The starting design is a 70-residue minibinder modelled against the putative pyridoxamine 5'-phosphate oxidase domain of an Actinomycetota protein.

Target: MGIAPLSIPVEPHDIGQQLHDRPFSYLITVCDGRSHVVALVPEVDGAVLRFVSTGKTSRRDVEANPFVTVVWPPSETSEYSLIADGRATVNGEGLSIVVGRAVLHRPA

Starting design: MLSREAVKQILEAIRYIRKRNRDGGDEATYIPLSDEELDELYDQYLENYDPEDGTATVEFEGRTIDFSAN

The two are predicted to dock like this:
Amino acid sequence: MGIAPLSIPVEPHDIGQQLHDRPFSYLITVCDGRSHVVALVPEVDGAVLRFVSTGKTSRRDVEANPFVTVVWPPSETSEYSLIADGRATVNGEGLSIVVGRAVLHRPA
Amino acid sequence: MLSREAVKQILEAIRYIRKRNRDGGDEATYIPLSDEELDELYDQYLENYDPEDGTATVEFEGRTIDFSAN
């Protein structure tokens, strides 16, 4: 079992290096114990993720609970998802997220 | 409408995040959805899918998961 680990930490500023074959993400927001999930593509600037536009639910959730997760699913070349946790603020019709933690993760 | 594989990816990520947060950052274990679990969850997704606005809900491990199209 010389298999790669289940989770590999990624420095937040290095997220862009992991995205060459990951065309979209899932944005996960939480309010009142409910999770909301939408497929979107962020712009990446170091450790900051920017969604130029989101739906109203994502923005309302962030105003109540700014902690969000962004998941880029596995690709044809990697069984790892990239999962980033961060603090979001509403910016116009979208969100800006400062990533505090990122990992590559695969199921066992 | 999300595929079975997309729903699997999302719900497995949610399970991982919850387990990591519950266990204080222990990243040693991860439990994938079994095919039976996923069949039940994806059946629920399809039953609750609203084609007019592209939304669905799924109850998963004691929480409501709201999927939207955009």

The binder's first helix lies across target strands, with Ile10, Ala13, Tyr16 and Ile17 meeting largely nonpolar side chains and Arg20 forming a salt bridge with target Asp85. A loop reaches target His105 and Pro107, while the second strand pairs with the backbone of target Ser35 and Val37.

All structures and effects on binding here come from computation, not experiment. Each trial is compared with the baseline, the best design so far. Residues are the binder's unless marked as the target's.

## Trial 1

Q: Which way does predicted binding move with Phe67Asn and Ser68Thr?

A: Sharply downward. On the second strand, Thr68 keeps the backbone pairing but loses serine's hydrogen bond to target His36. Position 67 only grazes target Val37 either way, so phenylalanine may matter more for the binder's own fold.

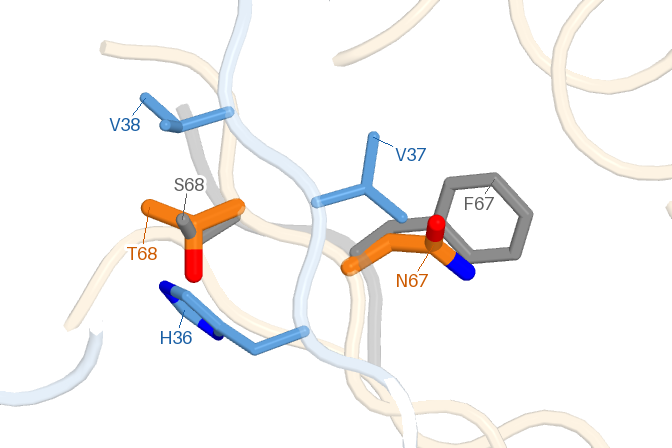
Ser68Thr and Phe67Asn near target His36, Val37 and Val38, with old side chains gray, new ones orange and target residues blue. In every panel, a dashed line is a polar contact in that particular model; only those that persist from model to model count as bonds in the text.

## Trial 2

Q: Does the Arg20Tyr, Ser68Gln variant retain, exceed or fall short of the baseline's predicted binding?

A: It falls far short, and cannot be placed reliably on the target. Tyrosine lacks the charge that pairs with target Asp85, and glutamine may be too long beside target His36.

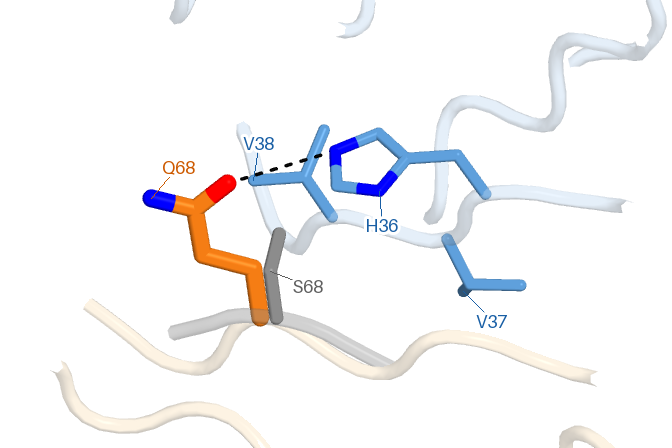
Ser68Gln beside target His36, Val37 and Val38.

## Trial 3

Q: Would Gln9Leu with Phe67Val be expected to loosen the binder's grip?

A: Yes, greatly. Gln9 on the helix rests against target Pro74 in the baseline, but the variant's position is uncertain, so contacts cannot explain the drop. Phe67 is again replaced.

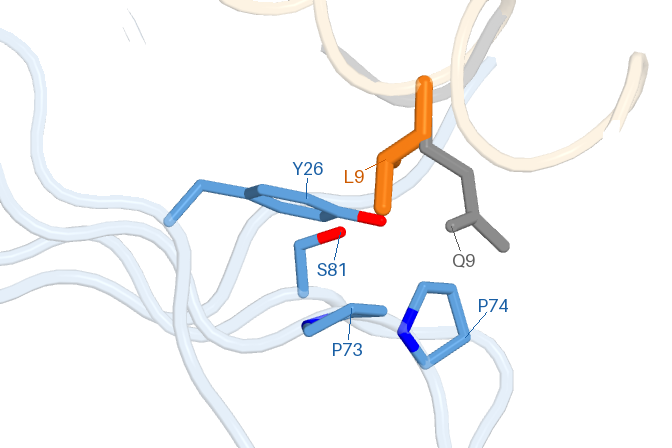
Gln9Leu near target Tyr26, Pro73, Pro74 and Ser81.

## Trial 4

Q: Where do Gln9Asn and Phe67Asn take predicted binding?

A: Far downward. The shorter Asn9 touches target Pro73 instead of Pro74, and the unchanged Ser68 loses its side-chain hold on target His36. This suggests Phe67 helps position the strand, though it is never replaced alone.

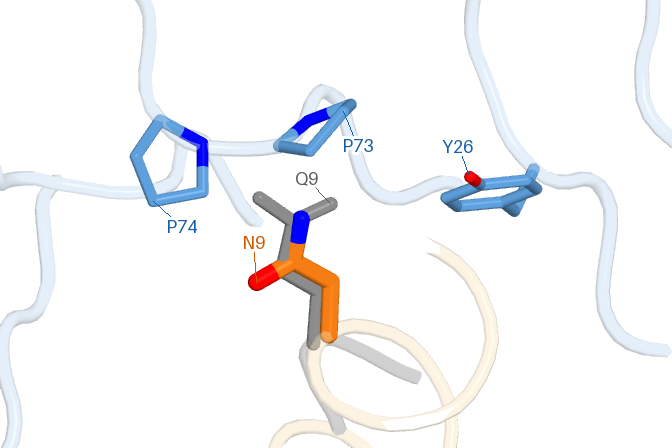
Gln9Asn near target Tyr26, Pro73 and Pro74.

## Trial 5

Q: With Glu12Ala, Arg20Asn and Glu27Leu, is the baseline's modelled binding retained, exceeded or missed?

A: Missed by a wide margin, with no dependable placement. Glu12 only brushes target Pro107 and the loop's Glu27 has no steady partner, so losing Arg20's salt bridge is the likeliest cause.

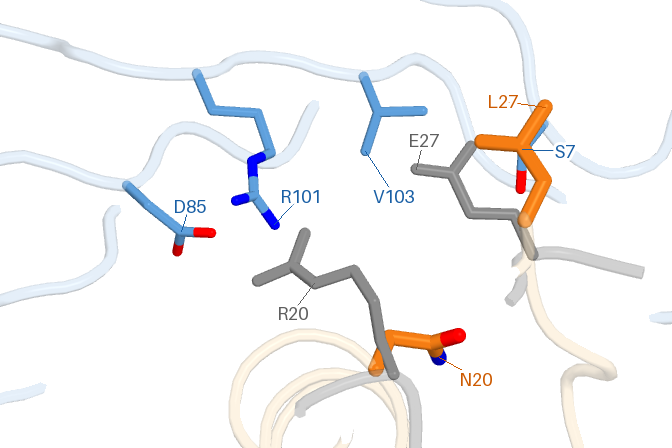
Arg20Asn and Glu27Leu with target Ser7, Asp85, Arg101 and Val103.

## Trial 6

Q: Would Val58Ile with Asp66Lys weaken the predicted grip?

A: No, it tightens, and this variant becomes the baseline. Lys66 gives up the salt bridge to target Arg34 but keeps the backbone pairing. Position 58, on the first strand, has no steady target contact before or after. The contacts do not explain the gain, though isoleucine might fill the binder's core better.

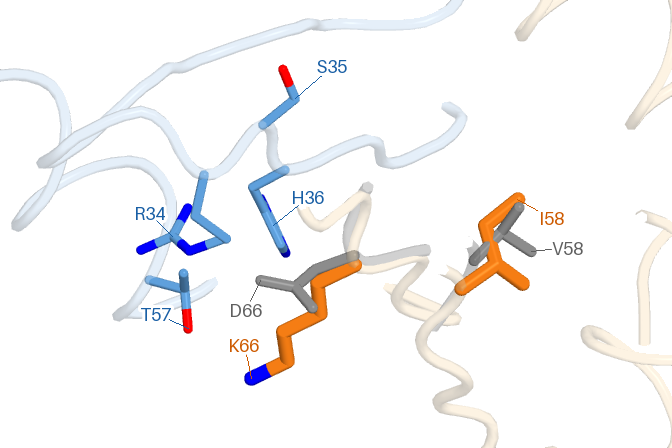
Asp66Lys and Val58Ile with target Arg34, Ser35, His36 and Thr57.

## Trial 7

Q: In which direction do Ala6Ser, Tyr16Leu and Thr64Val shift computed binding?

A: Downward. Ser6 adds a hydrogen bond to target Tyr26, and Val64 keeps threonine's contacts. However, Leu16 reaches only target His105, whereas tyrosine's ring also covers target Ile83 and Val103. Ile17 loses target Ile83 too, so poorer nonpolar packing is a plausible cause.

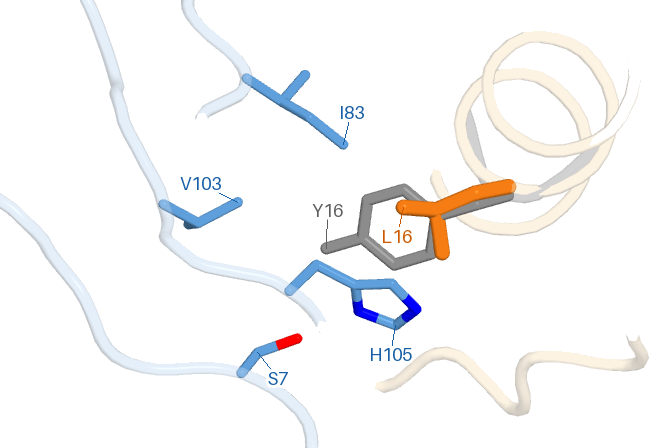
Tyr16Leu near target Ser7, Ile83, Val103 and His105.

## Trial 8

Q: Is the Ala13Asp, Lys66Asp variant predicted to match, beat or trail the baseline?

A: It roughly matches the baseline, which stays. Asp13 remains against target Val71 and adds a hydrogen bond to target Ser81, while Asp66 restores the salt bridge to target Arg34. These polar links bring no clear net benefit.

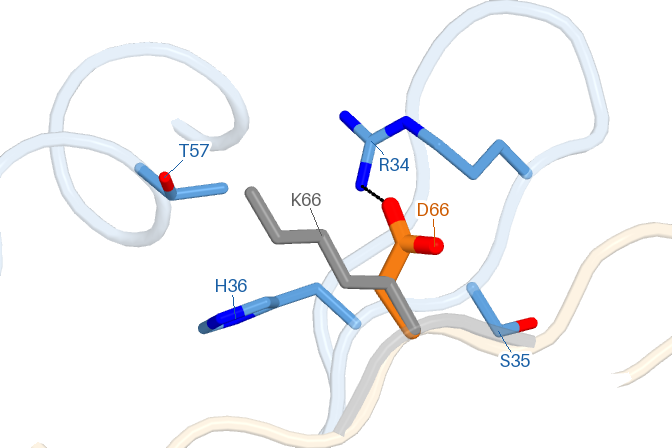
Lys66Asp with target Arg34, Ser35, His36 and Thr57.

## Trial 9

Q: If Glu27Asn, Tyr30Thr and Lys66Asp are combined, does the modelled grip loosen?

A: No, it tightens, and all three are carried forward. In the loop, Tyr30 lies against target residues 105 to 107, whereas the smaller Thr30 hydrogen-bonds to target His105 and, through its backbone, target Ala108. Asp66 regains target Arg34, and Asn27 has no steady partner. A closer-fitting loop may explain the gain, but no replacement is isolated.

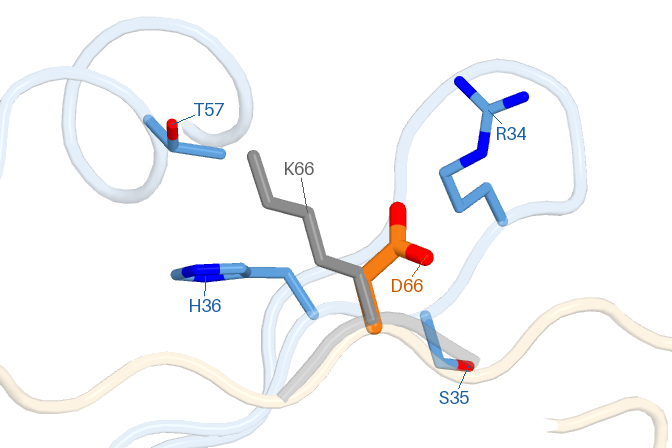
Lys66Asp beside target Arg34, Ser35, His36 and Thr57.

## Trial 10

Q: Which way does predicted binding go with Thr29Asp and Asn70Gln?

A: Upward, and both join the baseline. Asp29 rests on target Leu6 as threonine does, and the terminal Gln70 still only skims target Val38 and Leu40. Asn27 gains a hydrogen bond to target Ser7, so the benefit may come indirectly from how the loop settles.

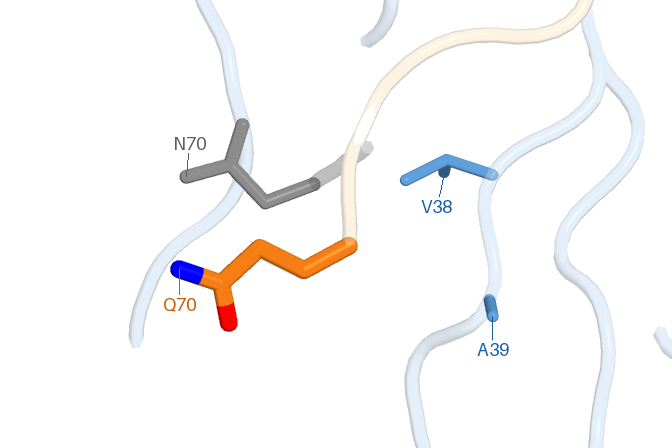
Asn70Gln near target Val38 and Ala39.

## Trial 11

Q: Do Gln9Glu and Ser68Asp preserve, improve or reduce computed binding?

A: They roughly preserve it and are not adopted. Glu9, shaped like glutamine, keeps target Pro73 and Pro74. Asp68 keeps the hydrogen bond to target His36 and also touches target Val38, suggesting that a short polar side chain able to make this bond suffices.

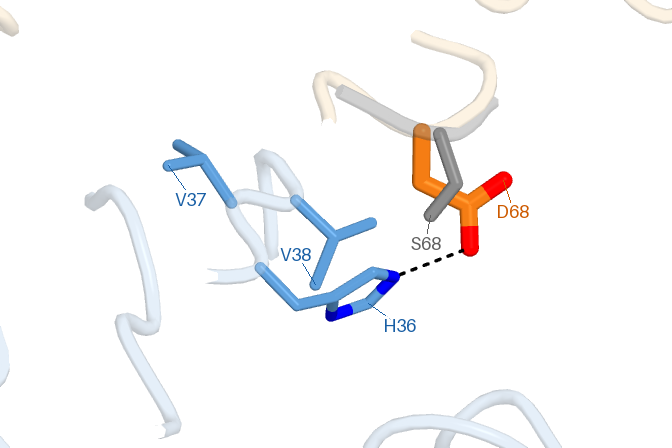
Ser68Asp beside target His36, Val37 and Val38.

## Trial 12

Q: Would Ile17Val, Ala28Pro and Pro32Ala cost the binder any predicted grip?

A: No, it stays about the same, as does the baseline. The shorter Val17 pulls back from target Thr69 and Ile83, while position 28 remains peripheral. Ala32 gains a backbone hydrogen bond to target Ala108, but Asp26 loses a salt bridge to target Arg101. Gains and losses may cancel.

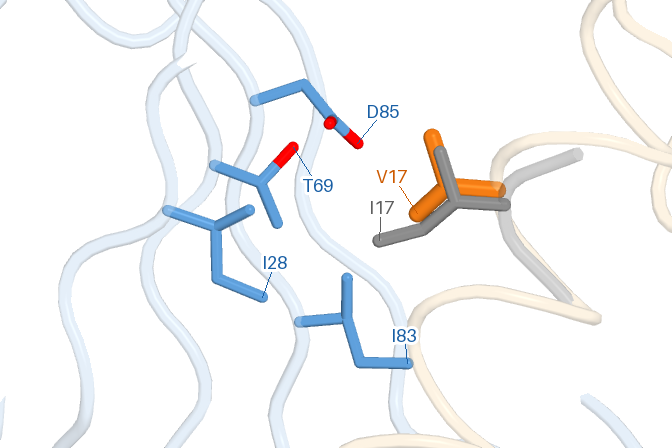
Ile17Val near target Ile28, Thr69, Ile83 and Asp85.

## Trial 13

Q: How does modelled binding move with Pro32Glu and Asp66Asn?

A: It stays essentially flat, and neither is kept. Glu32 still touches target Pro107 and bonds to the backbone of target Ala108. Asn66 loses the salt bridge but keeps the strand pairing, which, as with lysine, appears more important than charge here.

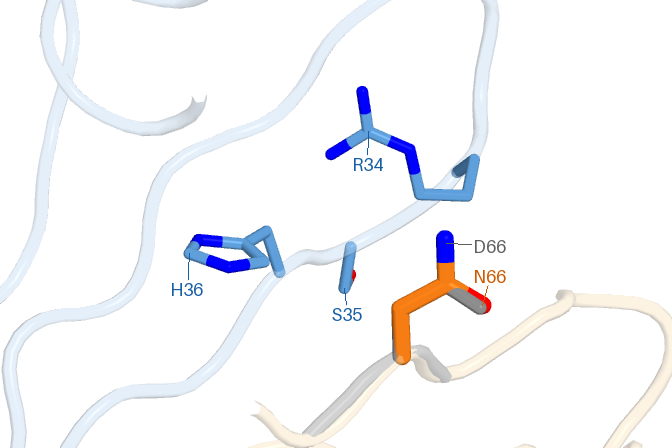
Asp66Asn beside target Arg34, Ser35 and His36.

## Trial 14

Q: Does the Pro32Val, Thr64Trp variant retain, exceed or fall below the baseline's expected binding?

A: It roughly retains it without displacing the baseline. Val32 makes the same contacts as alanine and glutamate there. Trp64, like threonine, lies against target Arg34 and pairs with the backbone of target Ser35, so its bulk seems tolerated but unrewarded.

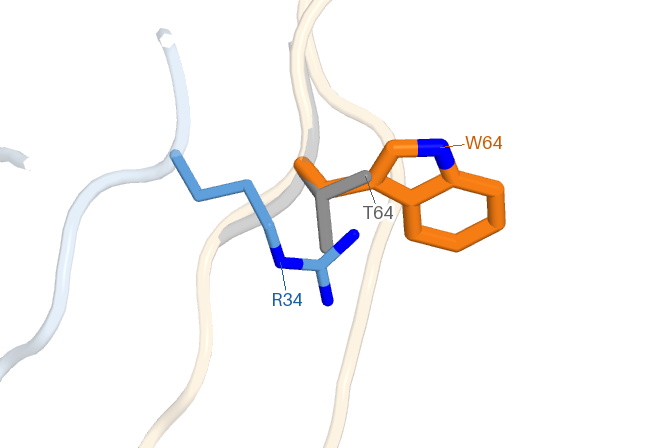
Thr64Trp beside target Arg34.

## Trial 15

Q: Would Gln9Met, Tyr16Met and Arg20Leu slacken the predicted grip?

A: Yes, severely. Met9 trades target Pro74 for target Tyr26 and Val71, Met16 misses target Val103, and Leu20 cannot pair with target Asp85. The loop also loses polar links to target Ser7, Arg101 and His105. Nonpolar contact seemingly cannot make up for these losses, though the three replacements cannot be separated.

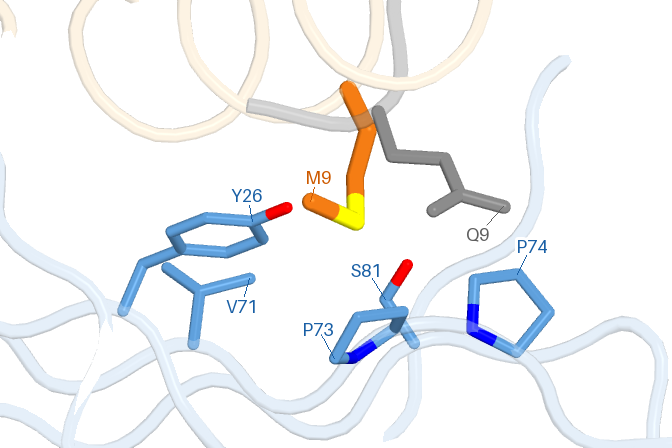
Gln9Met near target Tyr26, Val71, Pro73, Pro74 and Ser81.

## Trial 16

Q: In which direction does predicted binding move with Arg20Lys and Arg63Glu?

A: Neither; it stays about level, and the baseline stands. Lys20 keeps the salt bridge to target Asp85, while position 63 on the second strand only grazes target Gly33 with either charge. Since every uncharged replacement at 20 accompanies a large drop, positive charge seems to be what counts there.

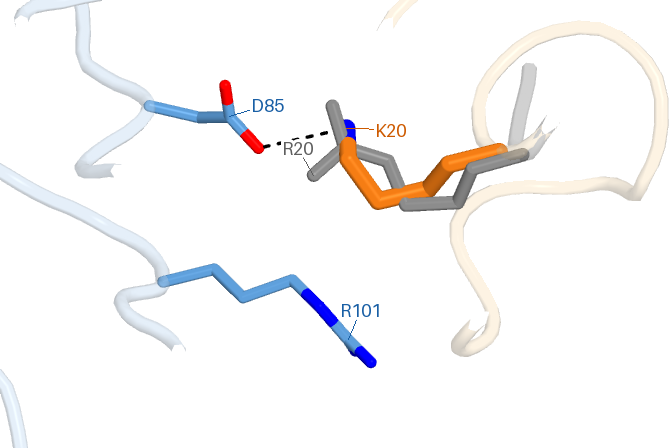
Arg20Lys with target Asp85 and Arg101.

## What the target wants

The best design comes from trial 10 and carries Glu27Asn, Thr29Asp, Tyr30Thr, Val58Ile and Asn70Gln, with position 66 back at aspartate. Its interface is modelled with confidence, and its predicted binding is far better than the start's.

Final design: MLSREAVKQILEAIRYIRKRNRDGGDNADTIPLSDEELDELYDQYLENYDPEDGTATIEFEGRTIDFSAQ

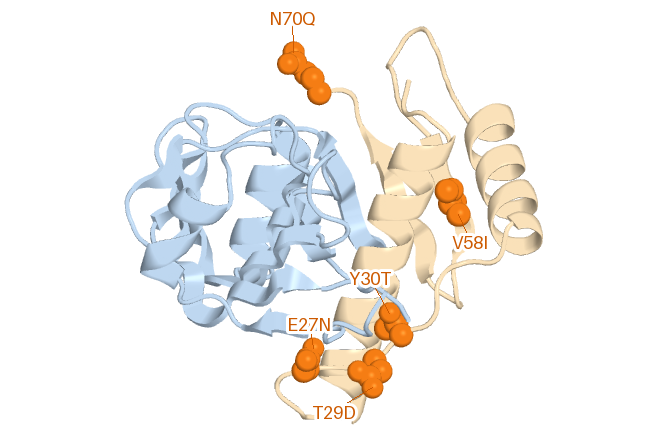
The final complex, with the target pale blue, the binder pale orange and side chains that differ from the start as orange spheres.

On the helix, the predictions favor arginine or lysine at 20 facing target Asp85, and tyrosine at 16 spanning target Ile83, Val103 and His105. Ile10, Ile14 and Ile17 supply nonpolar packing, and glutamine or glutamate suits position 9 beside the target's prolines.

In the loop, they favor the polar set of Asp26, Asn27, Asp29 and Thr30, meeting target Arg101, Ser7, Leu6 and His105 respectively. On the second strand, they favor intact backbone pairing, phenylalanine at 67, and serine or aspartate at 68 for target His36. Positions 32, 64 and 66 appear tolerant.

The changes to avoid, all seen only in combinations, are removing the charge at 20, removing the ring at 16 or 67, placing leucine, asparagine or methionine at 9, and placing threonine or glutamine at 68.